# A minibinder on restriction endonuclease subunit S

The binder covered a patch of restriction endonuclease subunit S from *Mycoplasmoides pneumoniae* made of one face of a helix, the loop leading into it and the tail of the modeled chain. All structures here were computed, and the effects on binding are estimates that no experiment has checked.

Target sequence: MKDICEASHGREINTKYLRENQGIYPVYSSATSNEGEMGRIKTYDFDGEYVTWTTRWSYAGSIYYRNGKFSASSNCGILKVLNKEINPKFLAYALKKEAKKFVNTTSAIPILRTQKVVEIPIDFPP

Starting binder, 82 residues: MFDKDLLNEAKEIVKNKDFKFSDVEKVEKIITKLAKQDPDDKIVKDAMDEINKALKAPGSASKIQITLAKQFIWYFVKKAMQ

Structure prediction before any mutation:
């Protein structure tokens, strides 16, 4: 996974920010509905095809395919597929099957950290 | 339980670097037989869905769909061979 993806994380975006900056572009976080969407704002930090994962709380390890203009909170990790032969939709599919196994549940808060996500073994065709 | 000879046959076709529409047609027949062996397996069903999308895709969009089908077939075969 490290050789095929660039990983990053979102920034601090809270409910006060959402109320003060309402717009049309989704903000993804750890929300339990709407595939993690917590609200919509006037700006976007990402534009294109990405795979996102929920980094902590009860939905840690939830995986989504994203295509468009969006932002992410600090509870949302972002994968950019760098290998043009790997379809991001397939990566999202495969990670949906595997990622929950790698969520750390030994603490009070379930967590799937970036360094763990990029080490998840996925079988890609040669 | 999936037939290992059929799994190996599908694996060898998908290993081709030049995986093309005619290979999707060949693998469709193999995966159909495998799907009948375990009709409740979700991964083989998802591979069949992507195969069917690739077979129905317009010629201009077929490369993207063929590549995606290849990845789903490989994932199924590797999981089934574990």
């Amino acid at each position: 996974m490290k050789d095929i993806c660039e990983a990053s994380h979102g920034r601090e975006i809270n409910t006060k920010y959402l109320r003060e900056n309402q717009g049309i572009y989704p903000v993804y976080s750890s929300a339990t509905s709407n595939e993690g969407e917590m609200g919509r704002i006037k700006t976007y930090d990402f534009d294109g095809e990405y795979v996102t994962w929920t980094t902590r709380w009860s939905y840690a390890g939830s995986i989504y395919y994203r295509n468009g203009k969006f932002s992410a909170s600090s509870n949302c990790g972002i994968l950019k597929v760098l290998n043009k032969e790997i379809n991001p939709k397939f990566l999202a599919y495969a990670l949906k099957k595997e990622a929950k196994k790698f969520v750390n549940t030994t603490s009070a808060i379930p967590i799937l950290r970036t360094q763990k996500v990029v080490e998840i073994p996925i079988d890609f065709p040669p | 339980m999936f037939d290992k000879d059929l799994l190996n046959e599908a694996k060898e076709i998908v290993k081709n670097k030049d995986f093309k529409f005619s290979d999707v047609e060949k693998v469709e027949k193999i995966i159909t037989k495998l799907a009948k062996q375990d009709p409740d397996d979700k991964i083989v069903k998802d591979a069949m869905d992507e195969i069917n999308k690739a077979l129905k895709a317009p010629g201009s969009a077929s490369k993207i769909q063929i590549t995606l089908a290849k990845q789903f077939i490989w994932y199924f075969v590797k999981k089934a061979m574990q």

The target helix presented the aromatic rings of F90 and Y93, flanked by K89 and K97. The loop from K84 to N87 offered backbone groups for hydrogen bonding, and the tail contributed D123, F124, P125 and P126. The starting binder met this surface with helix 4, from L68 to K79, and with D46 of helix 3.

Each mutant was built on and compared with the template, meaning the best design up to that point. Changes always refer to the binder.

## Helix 4 across the target's helix, loop and tail

The change K79H seemed to hurt predicted binding. Binder K79 had formed a salt bridge with target E98, although it also lay near the like charge of target K101. Histidine, shorter and mostly uncharged, kept no lasting contact, and binder Y75 lost its hydrogen bond to E98. New polar contacts from binder K70, W74 and K78 to the target's tail apparently did not compensate, and K79 was retained.

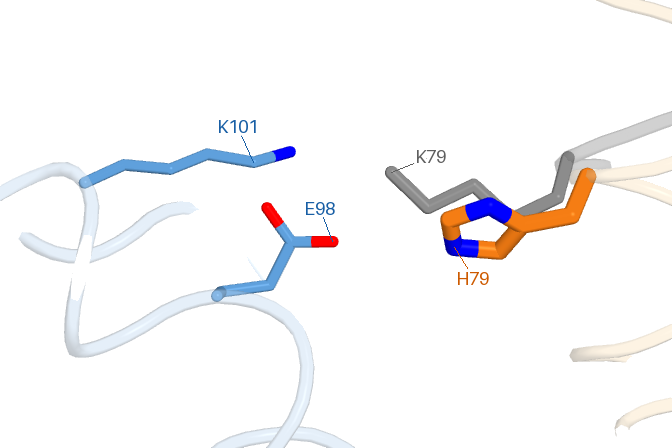
K79H, with the old side chain in gray, the new one in orange and target E98 and K101 in blue. Throughout, dashed lines are the polar contacts of just the one model drawn; the discussion ignores those that don't recur across predictions.

The sequence containing Q71H was predicted to bind much more loosely. Binder Q71 had hydrogen-bonded to the backbone of target E85 and N87 while resting against F90 and P125. Histidine preserved the packing and the bond to E85, but lost the bond to N87. Its rigid ring probably could not match the way a glutamine amide presents a donor and an acceptor to the loop. Q71 stayed.

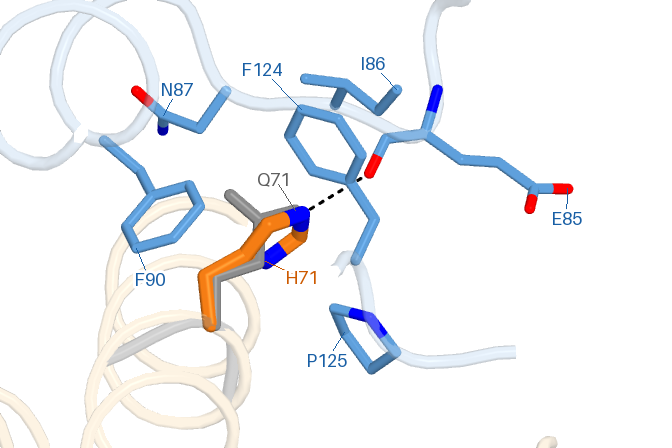
Q71H among target E85, I86, N87, F90, F124 and P125.

The W74P mutation compromised predicted affinity. The tryptophan had lain along the target's tail from D123 to P126 and hydrogen-bonded to the F124 backbone, whereas proline reached only P125. The binder also shifted: its F21 met target K89, and its V24 and E28 met target Y93, which binder D46 released. Both the loss of the broad ring and proline's tendency to distort helices may have contributed. The change was discarded.

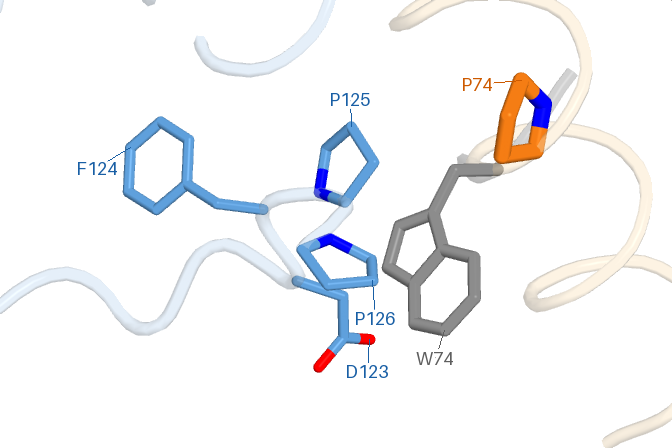
W74P beside target D123, F124, P125 and P126.

Applied to the template, F72M favored binding in the model. Binder F72 had packed against target F90 and Y93. Methionine packed against Y93 alone, while the backbone of binder I64 gained a hydrogen bond to target N87. A flexible nonpolar chain may have let helix 4 settle against the loop more comfortably than a rigid ring had. This mutant became the template.

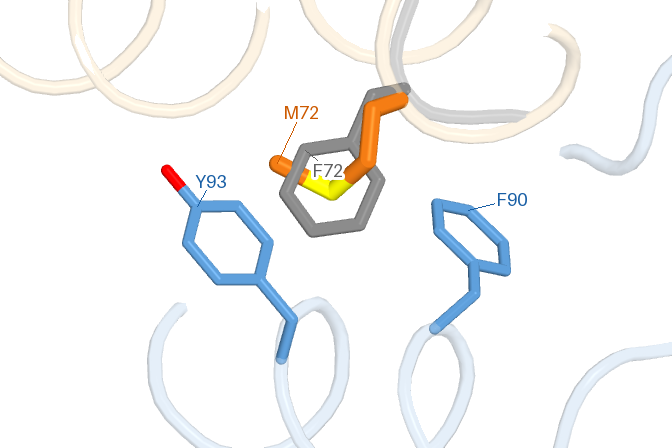
F72M next to target F90 and Y93.

K70I appeared to hurt computed binding severely. Binder K70 had leaned on target P125, presumably through the hydrocarbon stretch of its side chain, and isoleucine made no persistent contact. Although hydrophobic, isoleucine is shorter and branches next to the backbone, so it probably lacked the necessary reach. Lysine was kept.

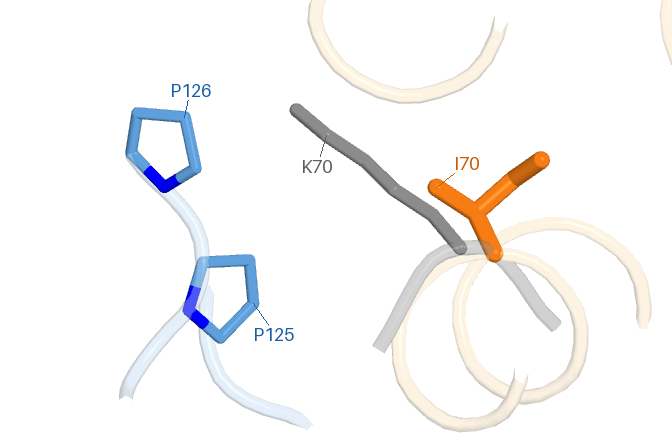
K70I with target P125 and P126.

## Helices 3 and 4 around target N87 to Y93

The mutant carrying I43L was expected to bind about as tightly as the template. Binder I43, on helix 3, had only grazed target Y93 and K97, whereas leucine packed against Y93. This closer nonpolar contact brought no evident benefit, and the change was not carried forward.

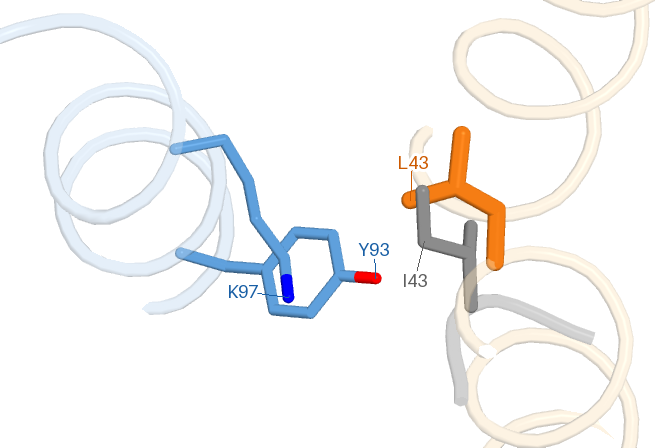
I43L near target Y93 and K97.

The L68K mutation boosted predicted affinity. Binder L68, on helix 4, had packed against target N87, K89 and F90. Lysine confined itself to N87, packing there and hydrogen-bonding to it through its own backbone. On helix 3, binder I43 now packed against target Y93, and binder D46 gained packing and a salt bridge with target K89.

In exchange, binder I64 lost its bond to N87, and binder Y75 lost its contacts with target K97 and E98. The new lysine formed no salt bridge itself, so the benefit may have come from leaving room for helix 3 to engage K89. The template now carried L68K/F72M.

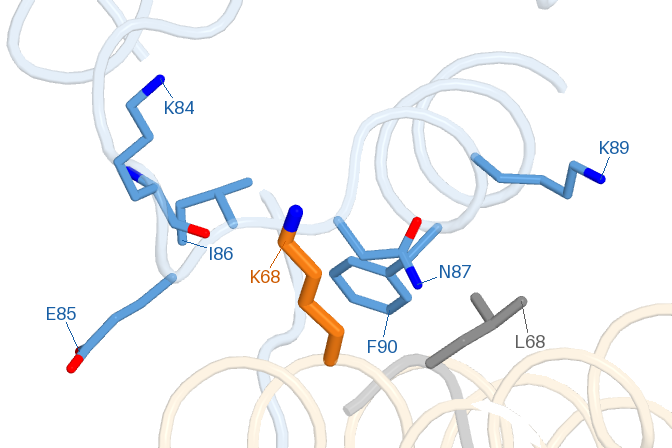
L68K with target K84 through N87, K89 and F90.

On this template, K42Q was computed to be binding-neutral. Both lysine and glutamine merely brushed target Y93 from helix 3, which suggested that the charge at this peripheral position mattered little. The template was unchanged.

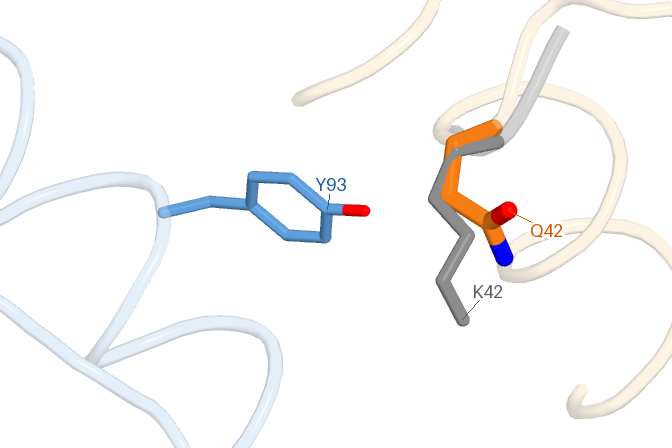
K42Q beside target Y93.

## Contacts with the target's tail and its surroundings

K70R seemed not to matter for predicted binding. In the current template, binder K70 packed against target P125 and also hydrogen-bonded to the P126 backbone. Arginine, similarly long and positive, did the same. An added contact between binder K15 and target P126 made no clear difference, and K70 remained.

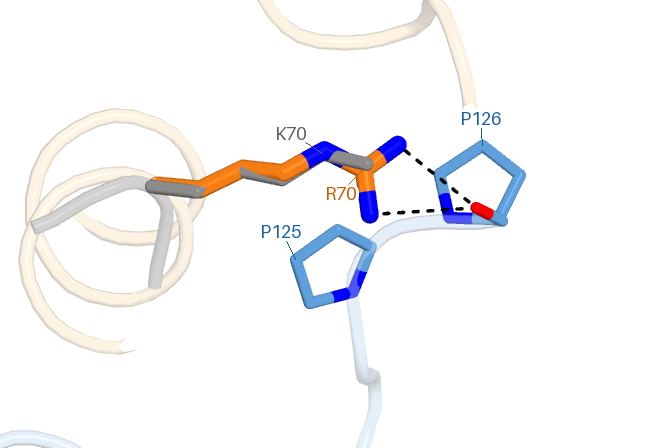
K70R alongside target P125 and P126.

With Q71L, the modeled sequence bound far more loosely. Leucine packed against target I86, N87, F90 and P125, but its side chain could not hydrogen-bond to the backbone of E85 or N87. Covering backbone polar groups without offering them a partner is generally costly. Together with Q71H, this suggested that the position depended on glutamine's particular hydrogen bonds, and Q71 was again retained.

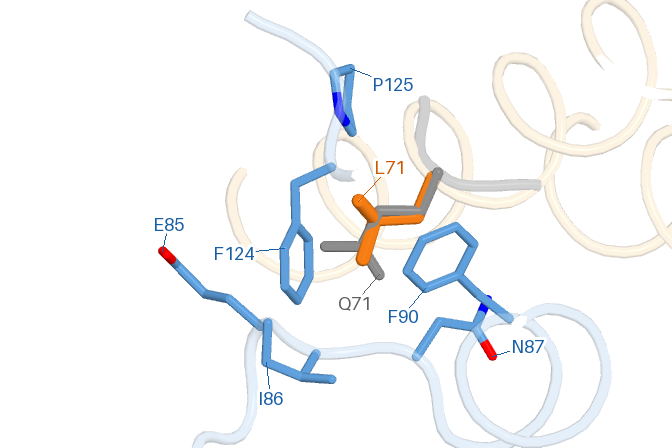
Q71L surrounded by target E85, I86, N87, F90, F124 and P125.

The K78R mutation left predicted affinity about where it was. Binder K78, near the end of helix 4, formed a salt bridge with target D123 in this template, and arginine reproduced it. Either positive group appeared to serve, so the template kept lysine.

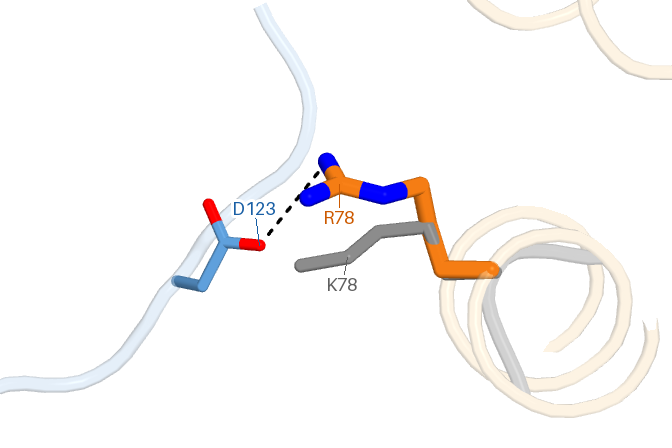
K78R opposite target D123.

Introduced into the template, K70M was neutral for modeled binding and was not adopted. Methionine kept the packing against target P125 but gave up the hydrogen bond to P126. Elsewhere, binder W74 gained contact with target F90 and lost its bond to the D123 backbone, and binder K53 approached the like charge of target K89.

Lysine, arginine and methionine all reached P125, while isoleucine, tested on an earlier template, had not. Length and flexibility therefore seemed more important here than charge.

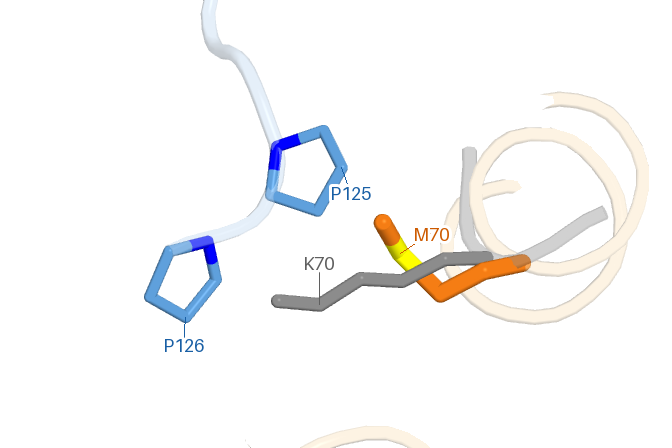
K70M next to target P125 and P126.

I43V appeared to make little difference to computed binding. Binder I43 packed against target Y93 in this template, and the smaller valine did too. Taken with I43L, this suggested that the tyrosine accepted several aliphatic shapes equally well. I43 stayed.

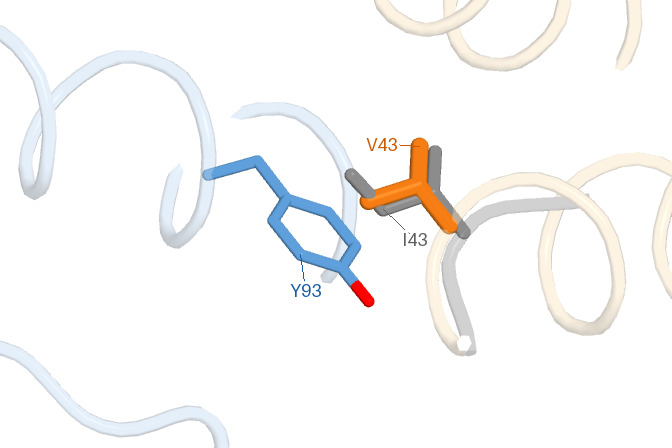
I43V with target Y93.

The sequence containing W74R was predicted to hold the target much more loosely. Binder W74 had covered target F124, P125 and P126 and hydrogen-bonded to the D123 backbone. Arginine bonded to the backbone of P125 and P126 but packed only against P125. Binder K70 and Q71 also lost their packing against P125, and binder T67 left target E85.

Binder D49 and E50 gained salt bridges with target K89, although binder K53 brought a like charge close to it. As with proline, the likely problem was the absence of a broad ring over the largely nonpolar tail. W74 was kept.

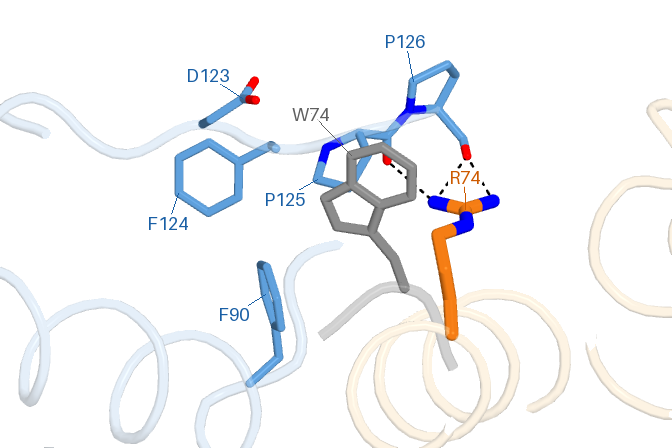
W74R with target F90 and D123 through P126.

## Helix 4 at the edges of the patch

The K68Q mutation spared predicted affinity. Glutamine preserved lysine's packing and backbone hydrogen bond with target N87, and added packing against I86 and a bond to the K84 backbone. These additions gave no clear gain, so K68 remained, but the result supported the idea that positive charge was unnecessary here.

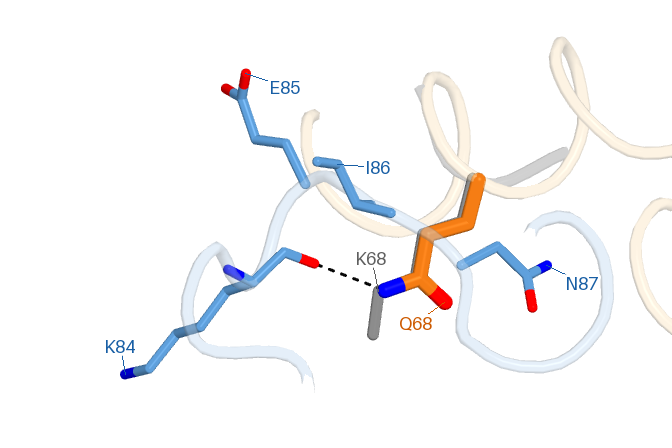
K68Q beside target K84, E85, I86 and N87.

Applied to the template, K68Y strongly disfavored binding in the model. Tyrosine packed against target N87, K89 and F90, as leucine once had. Binder Y75 recovered its contacts with target K97 and E98, and binder K79 formed a salt bridge with E98. However, binder I43 lost its packing against target Y93, and binder D46 lost its packing and salt bridge with K89. A bulky side chain lying over K89 and F90 plausibly kept helix 3 from closing in. The change was discarded.

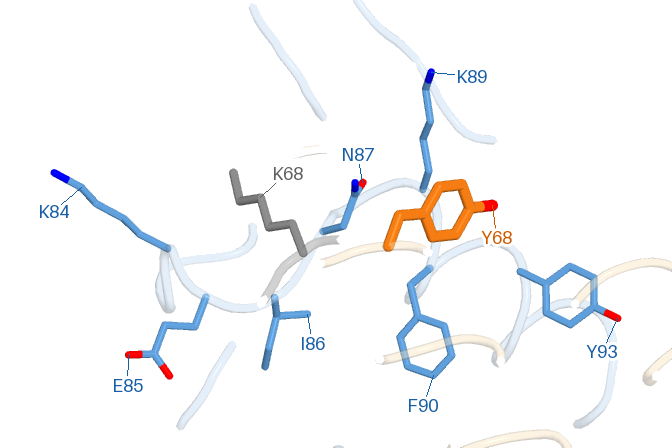
K68Y among target K84 through N87, K89, F90 and Y93.

K78N seemed to have little bearing on predicted binding. The short, neutral asparagine lost the salt bridge with target D123 and only skimmed that residue. The bridge thus appeared dispensable, as ion pairs often are where water competes for them. The template was unchanged.

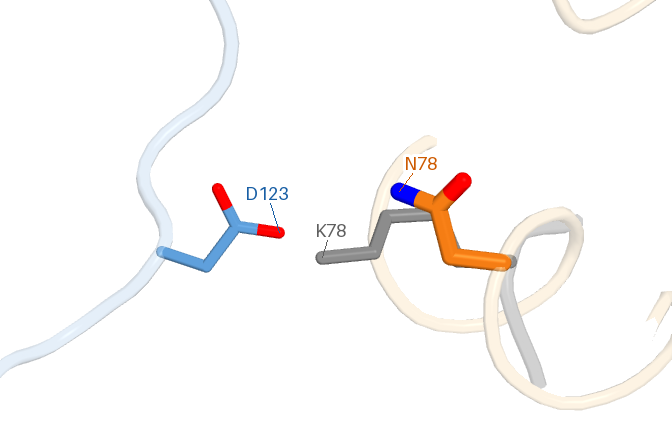
K78N near target D123.

## The whole interface

The best design overall was L68K/F72M. It was predicted to bind far better than the starting binder, and its interface was modeled with confidence.

Final sequence: MFDKDLLNEAKEIVKNKDFKFSDVEKVEKIITKLAKQDPDDKIVKDAMDEINKALKAPGSASKIQITKAKQMIWYFVKKAMQ

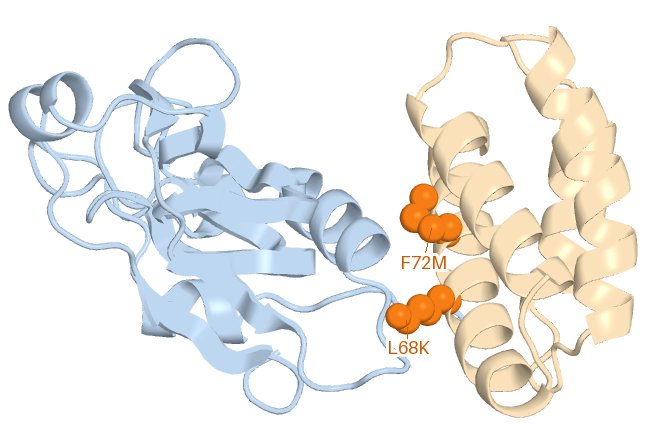
The final complex, with the target in pale blue, the binder in pale orange and the side chains changed by L68K/F72M as orange spheres.

The predictions favored a binder anchored by Q71 and W74, with the glutamine amide bonded to the backbone of target E85 and N87 and the tryptophan ring spread over target F124 to P126. At binder position 70 they favored a long, flexible chain able to reach target P125, whether lysine, arginine or methionine. Methionine was preferred to phenylalanine at position 72, where in the final model it lay against target K89, F90 and Y93. At position 68, the flexible polar chains of lysine and glutamine did equally well beside target N87.

Binder positions 42, 43 and 78 tolerated every change tried. Binder D46 and Y75 stayed in contact with the target helix but were never changed, so their importance remained untested. Lysine was preferred to histidine at position 79 in the starting binder, although it lay outside the final interface.

The changes to avoid, according to the predictions, were those that gave up the hydrogen bonds of Q71, removed the ring of W74, put a short branched chain at position 70 or placed a bulky, largely nonpolar one at position 68.